Minibinder replacements against an RNA 2',3'-cyclic phosphodiesterase

The target was RNA 2',3'-cyclic phosphodiesterase from unclassified Betaproteobacteria.

Target sequence: MNTKPLRLFFALWPEEPVRRELGRWSGAMHRLCTGRRMISANLHVTLAFLGQVDARRCGSIVDAARGVRVRPFVLRLDEPGYWSHNHIAWLRASDPPGELAAMVAELRATLGQSGIGFDPKPFVAHVTMVRNARPPREDWPTLNPVEWAVNGFSLISSERDESGPYYRTAAGPFASPQANGPTGN

Starting binder sequence: SLSEAELKELAEDLLEAYVKMTKEEQKEFREAVQEKLKDKSLSPLERKFFRSLFEGTGVLDAVEAGRNQ

The predicted pose of the binder on its target:
């Protein structure tokens, strides 16, 4: 405990049946590209990666997230692909909803205003399916697109045990914007 | 009375200390914070301060509970 870092990120975390549908994609894609298949329980869309976080910042992190307005949307994950620079096979939204882009932009702005660091790379709505992957041997499978009704997002901790990495919900889901600051009452 | 910046720094210091508390001390701390949040006379800054403590300790508790499985 005392030697383990506190590693946090914000994510969309699926429930059934979305989780199961994403799991079918991960299995099919793994057969074509090898590597380490993500188990269904770990499938998610990362919104903002905070990395190693000081315990001192946890209150401010949650405050920032509570300020984000969440408008429900459907995320359609329909495009499999591969990134050679990090060896990841993924499934993404070819036409992501504007509500998702707005939510991520607001989250990043509130984190920045609160002095909370995050990975500044442009947001790409995707689910990592296979890590340490090779390029696929043949064309990706044609499975049904995953339709994911999204009503909120969560703060996730990244943990590690003898079986490898696993994830836990640390806060959330965050489903509604909160009132402006202390004077918002 | 403390400024907003001073309250933020105090909340951060208390969260740092919370990690070092015993389980019994942590429980007492969270109960005290929850009781304070019931006080209708809190100023907006004071309410933000206690909410930040409650939410921050909630994150720390959730991570710890996951590690003990």
């Amino acid at each position: 405990m005392n030697t383990k870092p506190l590693r946090l990120f914000f994510a969309l975390w699926p429930e059934e049946p979305v989780r199961r549908e994403l799991g079918r994609w991960s299995g099919a894609m793994h057969r074509l590209c090898t590597g380490r298949r993500m188990i269904s329980a770990n499938l998610h869309v990362t919104l903002a990666f905070l990395g190693q976080v000081d315990a001192r910042r946890c209150g401010s992190i949650v405050d920032a997230a509570r300020g984000v307005r969440v408008r429900p949307f459907v995320l359609r994950l329909d495009e499999p692909g591969y990134w050679s620079h990090n060896h990841i096979a993924w499934l993404r939204a070819s036409d992501p909803p504007g509500e998702l882009a707005a939510m991520v932009a607001e989250l990043r702005a509130t984190l920045g205003q609160s002095g909370i660091g995050f990975d500044p790379k442009p947001f790409v709505a995707h689910v990592t399916m296979v890590r340490n992957a090779r390029p696929p041997r043949e064309d990706w499978p044609t499975l049904n697109p995953v339709e994911w009704a999204v009503n909120g997002f969560s703060l996730i901790s990244s943990e590690r045990d003898e079986s490898g990495p696993y994830y836990r919900t640390a806060a959330g889901p965050f489903a509604s914007p909160q009132a402006n600051g202390p004077t918002g009452n | 009375s403390l400024s907003e910046a001073e309250l933020k720094e105090l909340a951060e210091d208390l969260l740092e200390a919370y990690v070092k508390m015993t389980k019994e001390e942590q429980k007492e701390f969270r109960e005290a914070v929850q009781e304070k949040l019931k006080d209708k006379s809190l100023s907006p800054l004071e309410r933000k301060f206690f909410r930040s403590l409650f939410e921050g300790t909630g994150v720390l508790d959730a991570v710890e509970a996951g590690r003990n499985q």

All structures and effects on binding described here were computed, so they are plausible estimates and not measurements.

The first mutant, L15A+R67E, was predicted to be very damaging relative to the starting binder, which served as the baseline. Binder Leu15, in helix 1, had rested against target Arg56. Binder Arg67, in helix 3, had touched target Lys4, hydrogen-bonded to the Pro5 backbone and formed a salt bridge with Glu159. The mutant could not be placed reliably on the target, perhaps because glutamate would repel Glu159 and alanine would cover less of Arg56.

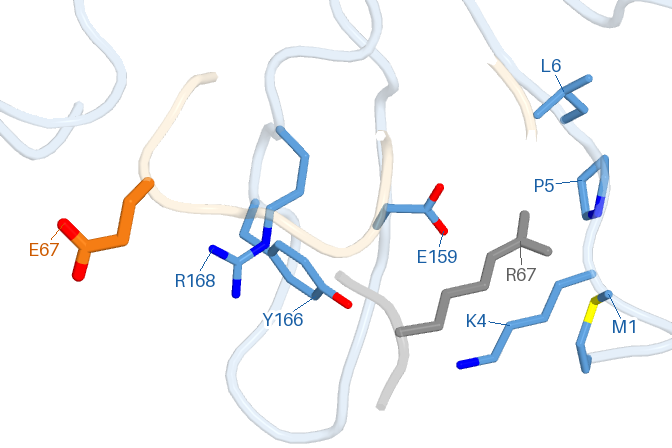
R67E overlaid on the baseline pose, with the old side chain in gray, the new one in orange and target residues, including Lys4, Pro5 and Glu159, in blue. Each close-up shows one of several predicted models, with close polar atoms joined by dashes; the text counts only contacts that most of the models share.

With G58D+A62K+V63R, predicted affinity fell sharply. Binder Ala62 had sat against target Ala170, which Gly58 grazed, and binder Val63 had met target Leu6. No dependable binding mode emerged. Three charged side chains probably suited this nonpolar surface poorly, since burying a charge without a partner is costly.

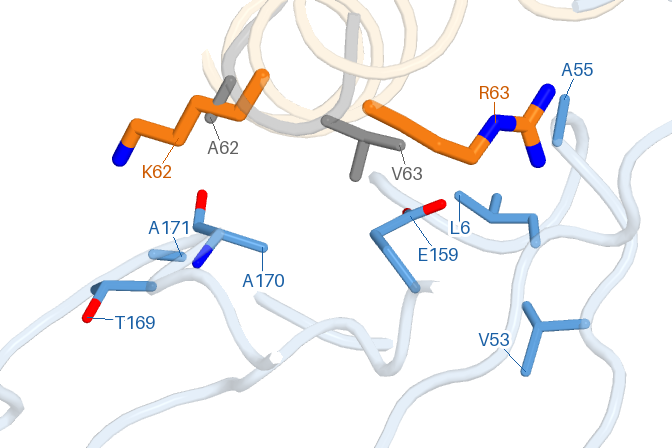
V63R and A62K overlaid on the baseline pose near target Leu6, Ala55 and Ala170.

E12D+D13Q+V59I was expected to be a much weaker binder. Binder Glu12 had formed salt bridges with target Arg56 and Arg57, and binder Asp13 with Arg56, while binder Val59 had nestled among target Cys58, Leu155 and Ala170. The new contacts were uncertain. Shortening one acid and neutralizing the other may have loosened the hold on the arginines, and isoleucine may have crowded the valine's site.

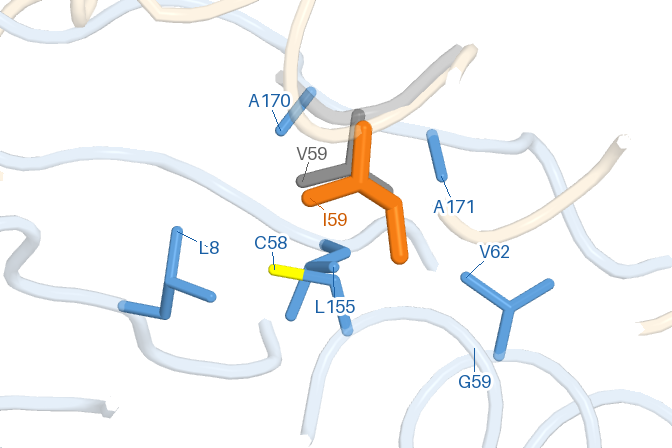
V59I superimposed on the baseline pose among target Cys58, Leu155 and Ala170.

R67Y+Q69D was predicted to be severely damaging. Tyrosine could not reproduce the salt bridge from binder Arg67 to target Glu159, whereas binder Gln69, at the chain's end, had only brushed target Arg168. Losing the arginine seemed the likelier cause, although there was no trustworthy model of the complex to confirm it.

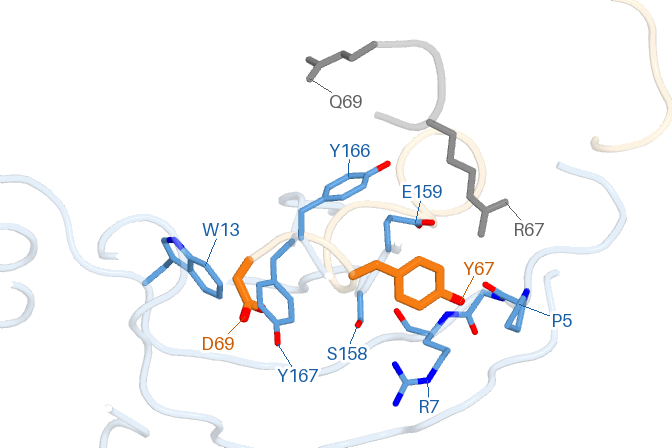
R67Y and Q69D overlaid on the baseline pose, with target Pro5, Glu159 and Tyr166.

Predicted affinity dropped steeply for E12Y+Q69E. Tyrosine removed the negative charge that binder Glu12 had offered to target Arg56 and Arg57, and the binder's position became uncertain. An acid at binder position 69 might have attracted target Arg168, but any such benefit was apparently too small to compensate.

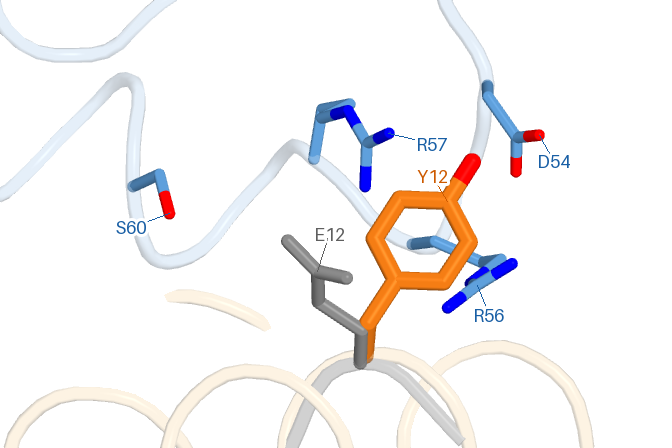
E12Y set on the baseline pose beside target Arg56, Arg57 and Ser60.

V59L+L60S was also expected to bind far more weakly. Binder Val59 and Leu60 had together covered target Cys58, with Leu60 also reaching target Ala55. No reliable arrangement was found for the mutant. Serine probably gave up hydrophobic contact, and leucine may have been too long for the valine's place.

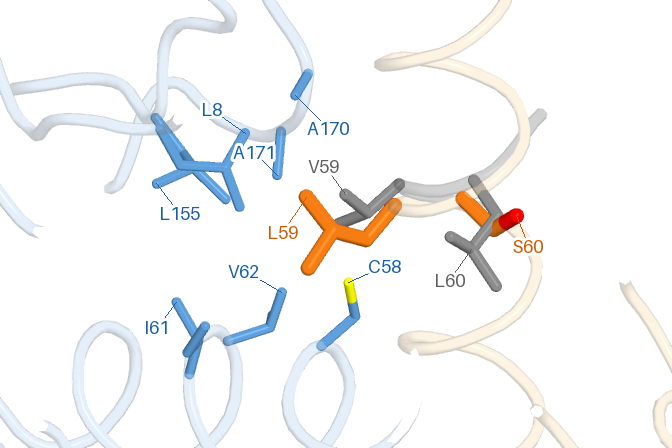
V59L and L60S overlaid on the baseline pose near target Cys58, Val62 and Leu155.

For E9R+R67I, predicted affinity fell, though less steeply than for the preceding mutants. Binder Glu9 had lain at the edge of target Arg56, where an arginine could bring repulsion. Isoleucine at binder position 67 could supply neither the salt bridge to target Glu159 nor a side-chain hydrogen bond. The mutant's own contacts were too uncertain to interpret.

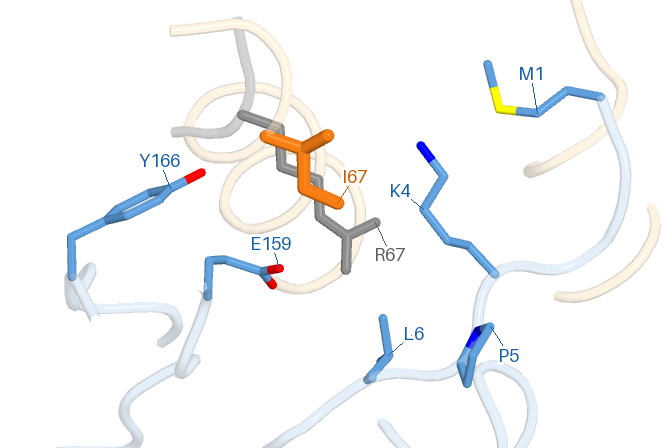
R67I with target Lys4, Pro5 and Glu159.

E25Q+K36R was predicted to be advantageous and became the baseline. Both positions lay in binder helix 2, and neither had a persistent target contact before or after. Elsewhere, binder Lys20 came to rest against target Met1. An indirect effect on the binder's shape was possible, but contacts at the replaced positions did not explain the gain.

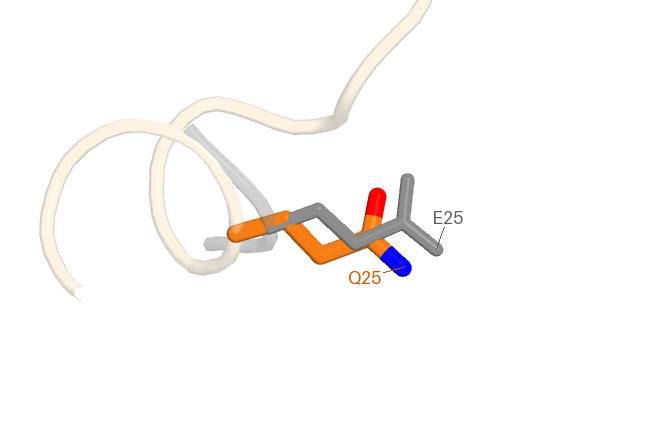
E25Q, with no target residue near enough to be drawn.

Against this new baseline, G66K+R67P was predicted to be highly damaging. Binder Gly66 had skimmed target Tyr166 and Arg168, while binder Arg67 had hydrogen-bonded to the backbone of target Lys4 and Pro5 and paired with Glu159. The mutant had no well-defined placement. Proline removed the arginine side chain and probably disturbed the helix, and lysine may have been repelled by target Arg168.

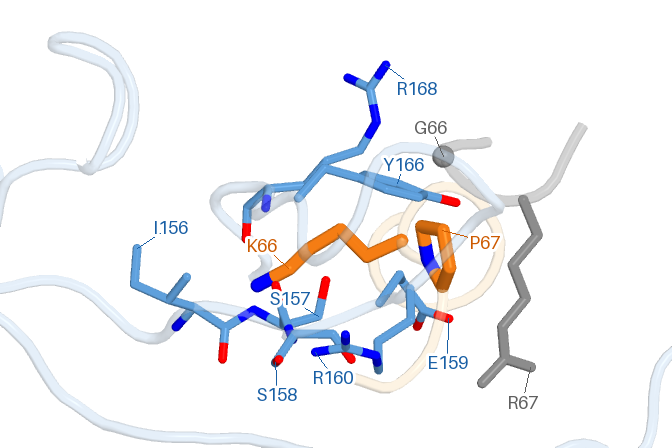
R67P and G66K superimposed on the baseline pose near target Glu159, Tyr166 and Arg168.

G56Y+V59F brought a large fall in predicted affinity. Binder Gly56 had lightly touched target Cys58 and Gly59, next to the site occupied by binder Val59. Two aromatic rings may have held helix 3 away from a surface that it had approached closely, although the resulting complex was too uncertain to show this.

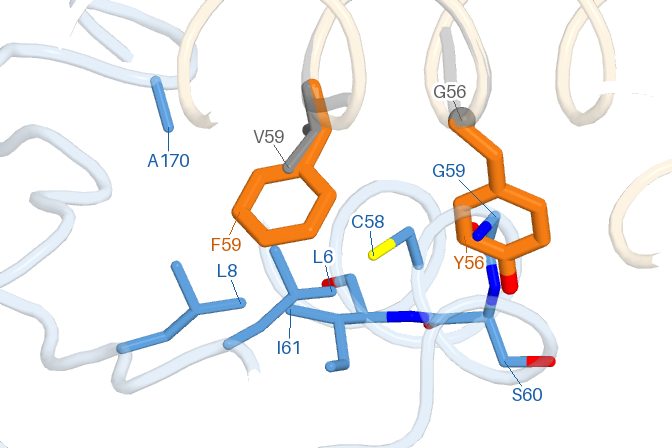
V59F and G56Y overlaid on the baseline pose near target Cys58, Gly59 and Ala170.

Q34K+E35A+E46M was expected to be a far weaker binder. Binder Gln34 and Glu35 in helix 2 and Glu46 in helix 3 had made no lasting target contact, yet the mutant could not be positioned with confidence. The contacts offered no explanation. All three replacements made the binder less negative, which might matter against an arginine-rich site.

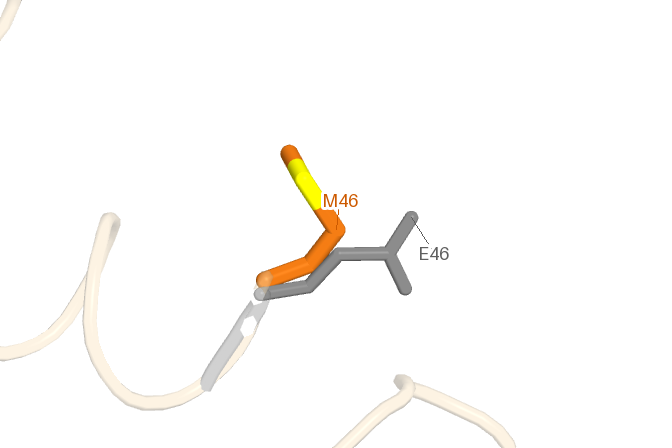
E46M on the baseline pose, with no target residue close enough to be drawn.

Predicted affinity rose with A11S+F54W, and both replacements joined E25Q+K36R in the baseline. Neither binder position, 11 in helix 1 or 54 in helix 3, steadily touched the target before or after. Binder Lys20 lost its contact with target Met1, and binder Glu55 no longer lay close to the like charge of target Asp63. Relief of that repulsion may have helped, but neither replacement could be credited alone.

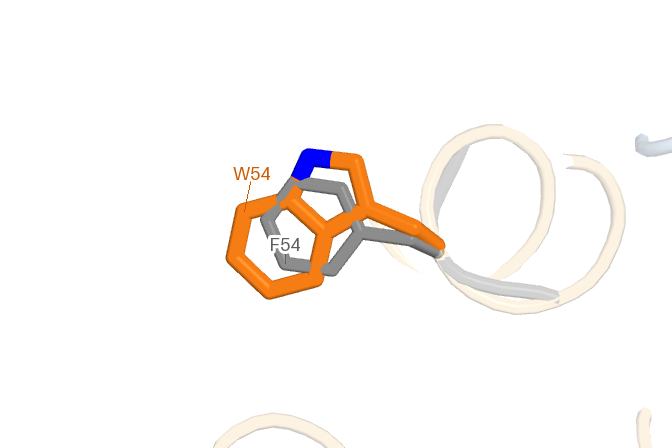
F54W, with no target residue within drawing range.

S52A+L60T was predicted to be strongly damaging. Binder Ser52 had hydrogen-bonded to target Asp63, and binder Leu60 had lain against target Leu6, Ala55 and Cys58. Alanine lacked the hydroxyl, and threonine was shorter and more polar than leucine. Either loss could have explained why no convincing complex was obtained.

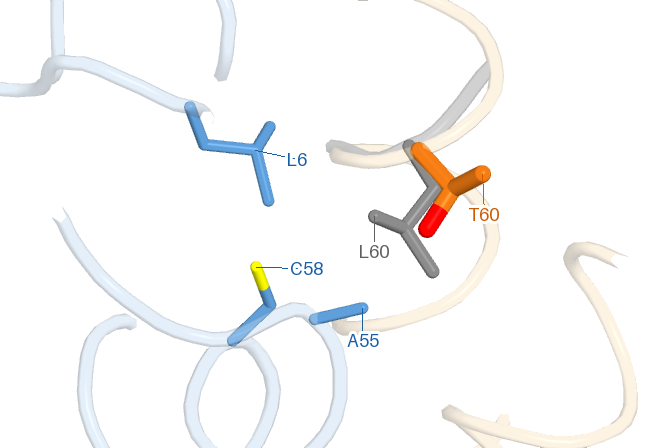
L60T overlaid on the baseline pose beside target Leu6, Ala55 and Cys58.

With D13Y+L15G, much weaker binding was expected. Binder Asp13 and Leu15 had both engaged target Arg56, one by charge and the other by packing. The mutant's placement was unreliable. The replacements probably removed both kinds of support, and the flexible glycine may also have destabilized helix 1.

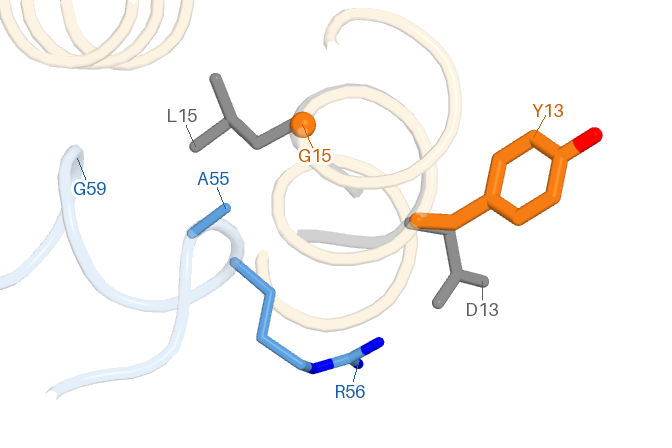
D13Y and L15G set on the baseline pose near target Ala55, Arg56 and Gly59.

V59M+R67K lowered predicted affinity greatly. Methionine kept binder position 59 hydrophobic and lysine kept position 67 positive, yet no dependable binding mode remained. Methionine may have been too long for the space at target Cys58, Leu155 and Ala170. Lysine, lacking arginine's broad guanidinium group, may have been unable to engage target Glu159 and the Lys4 and Pro5 backbone together.

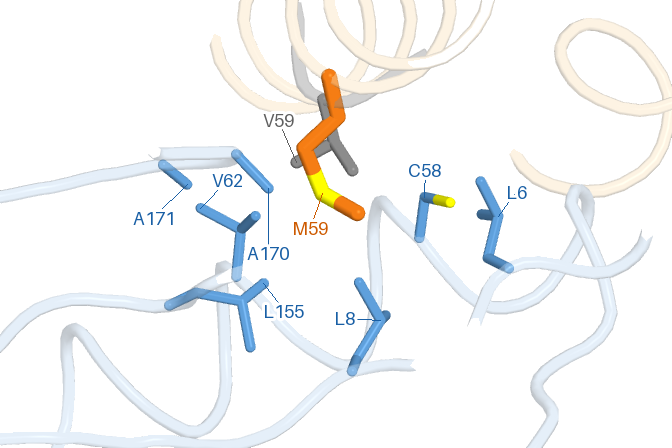
V59M among target Cys58, Val62, Leu155 and Ala170.

F49A+T57S+G58A was expected to be a stronger binder and was carried forward. In binder helix 3, positions 49 and 57 had no consistent target contact before or after, and Ala58 only grazed target Ala170, as glycine had. New contacts appeared elsewhere, from binder Glu16 to target Arg56 and from binder Glu64 and Arg67 to target Asn2. Alanine in place of glycine may have steadied the helix, though its effect was not isolated.

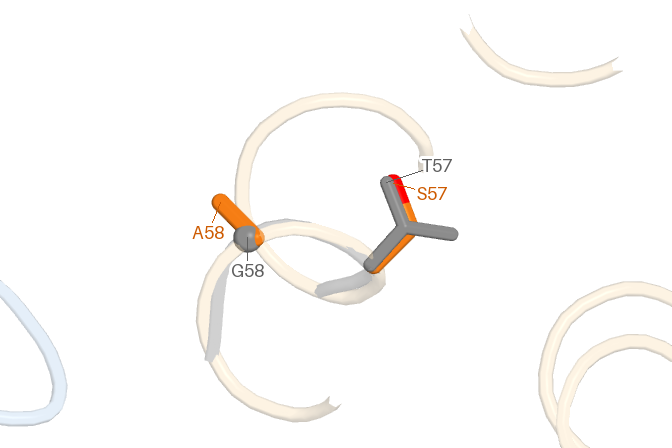
G58A and T57S, with no target residue near enough to be shown.

The best design overall combined A11S+E25Q+K36R+F49A+F54W+T57S+G58A. It was predicted to be a much stronger binder than the starting design, and its interface was modelled with confidence.

Final binder sequence: SLSEAELKELSEDLLEAYVKMTKEQQKEFREAVQERLKDKSLSPLERKAFRSLWEGSAVLDAVEAGRNQ

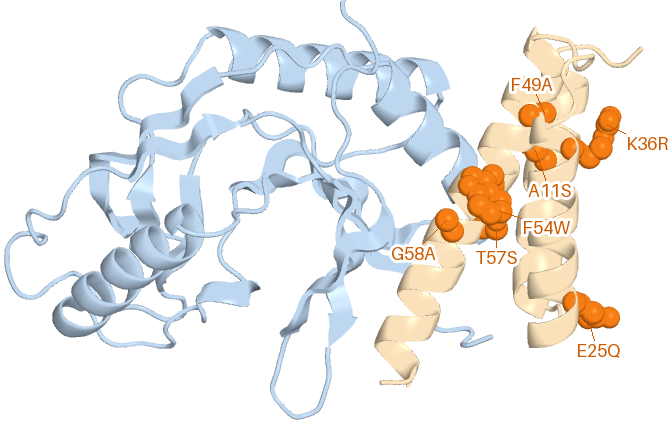
The whole final complex, with the target in pale blue, the binder in pale orange and the side chains that differ from the start as orange spheres.

Taken together, the predictions favored a hydrophobic center flanked by matched charges. At the center, binder Val59 met target Cys58, Leu155 and Ala170, and binder Leu60 met target Leu6, Ala55 and Cys58. Binder Ala62 and Val63 extended this nonpolar strip over target Ala170 and Leu6. In helix 1, acids were favored: binder Glu12, Asp13 and Glu16 paired with target Arg56, and Glu12 also reached target Arg57 and Ser60. Arginine was favored at binder position 67, where it linked target Glu159 with the Lys4 and Pro5 backbone. Polar side chains completed the rim, with binder Ser52, Glu55, Glu64 and Gln69 meeting target Asp63, Arg66, Asn2 and Arg168, respectively.

The predictions disfavored mutants that added charge at binder positions 58, 62 and 63, enlarged Gly56 or Val59, made Leu60 polar, trimmed Leu15, or replaced Glu12, Asp13 or Arg67, even with similar residues. Every mutant carried several replacements, so these individual preferences remained inferences. The predicted gains came from keeping the main contact residues and changing positions with little or no target contact, although one such set, which made the binder less negative, was predicted to be very damaging.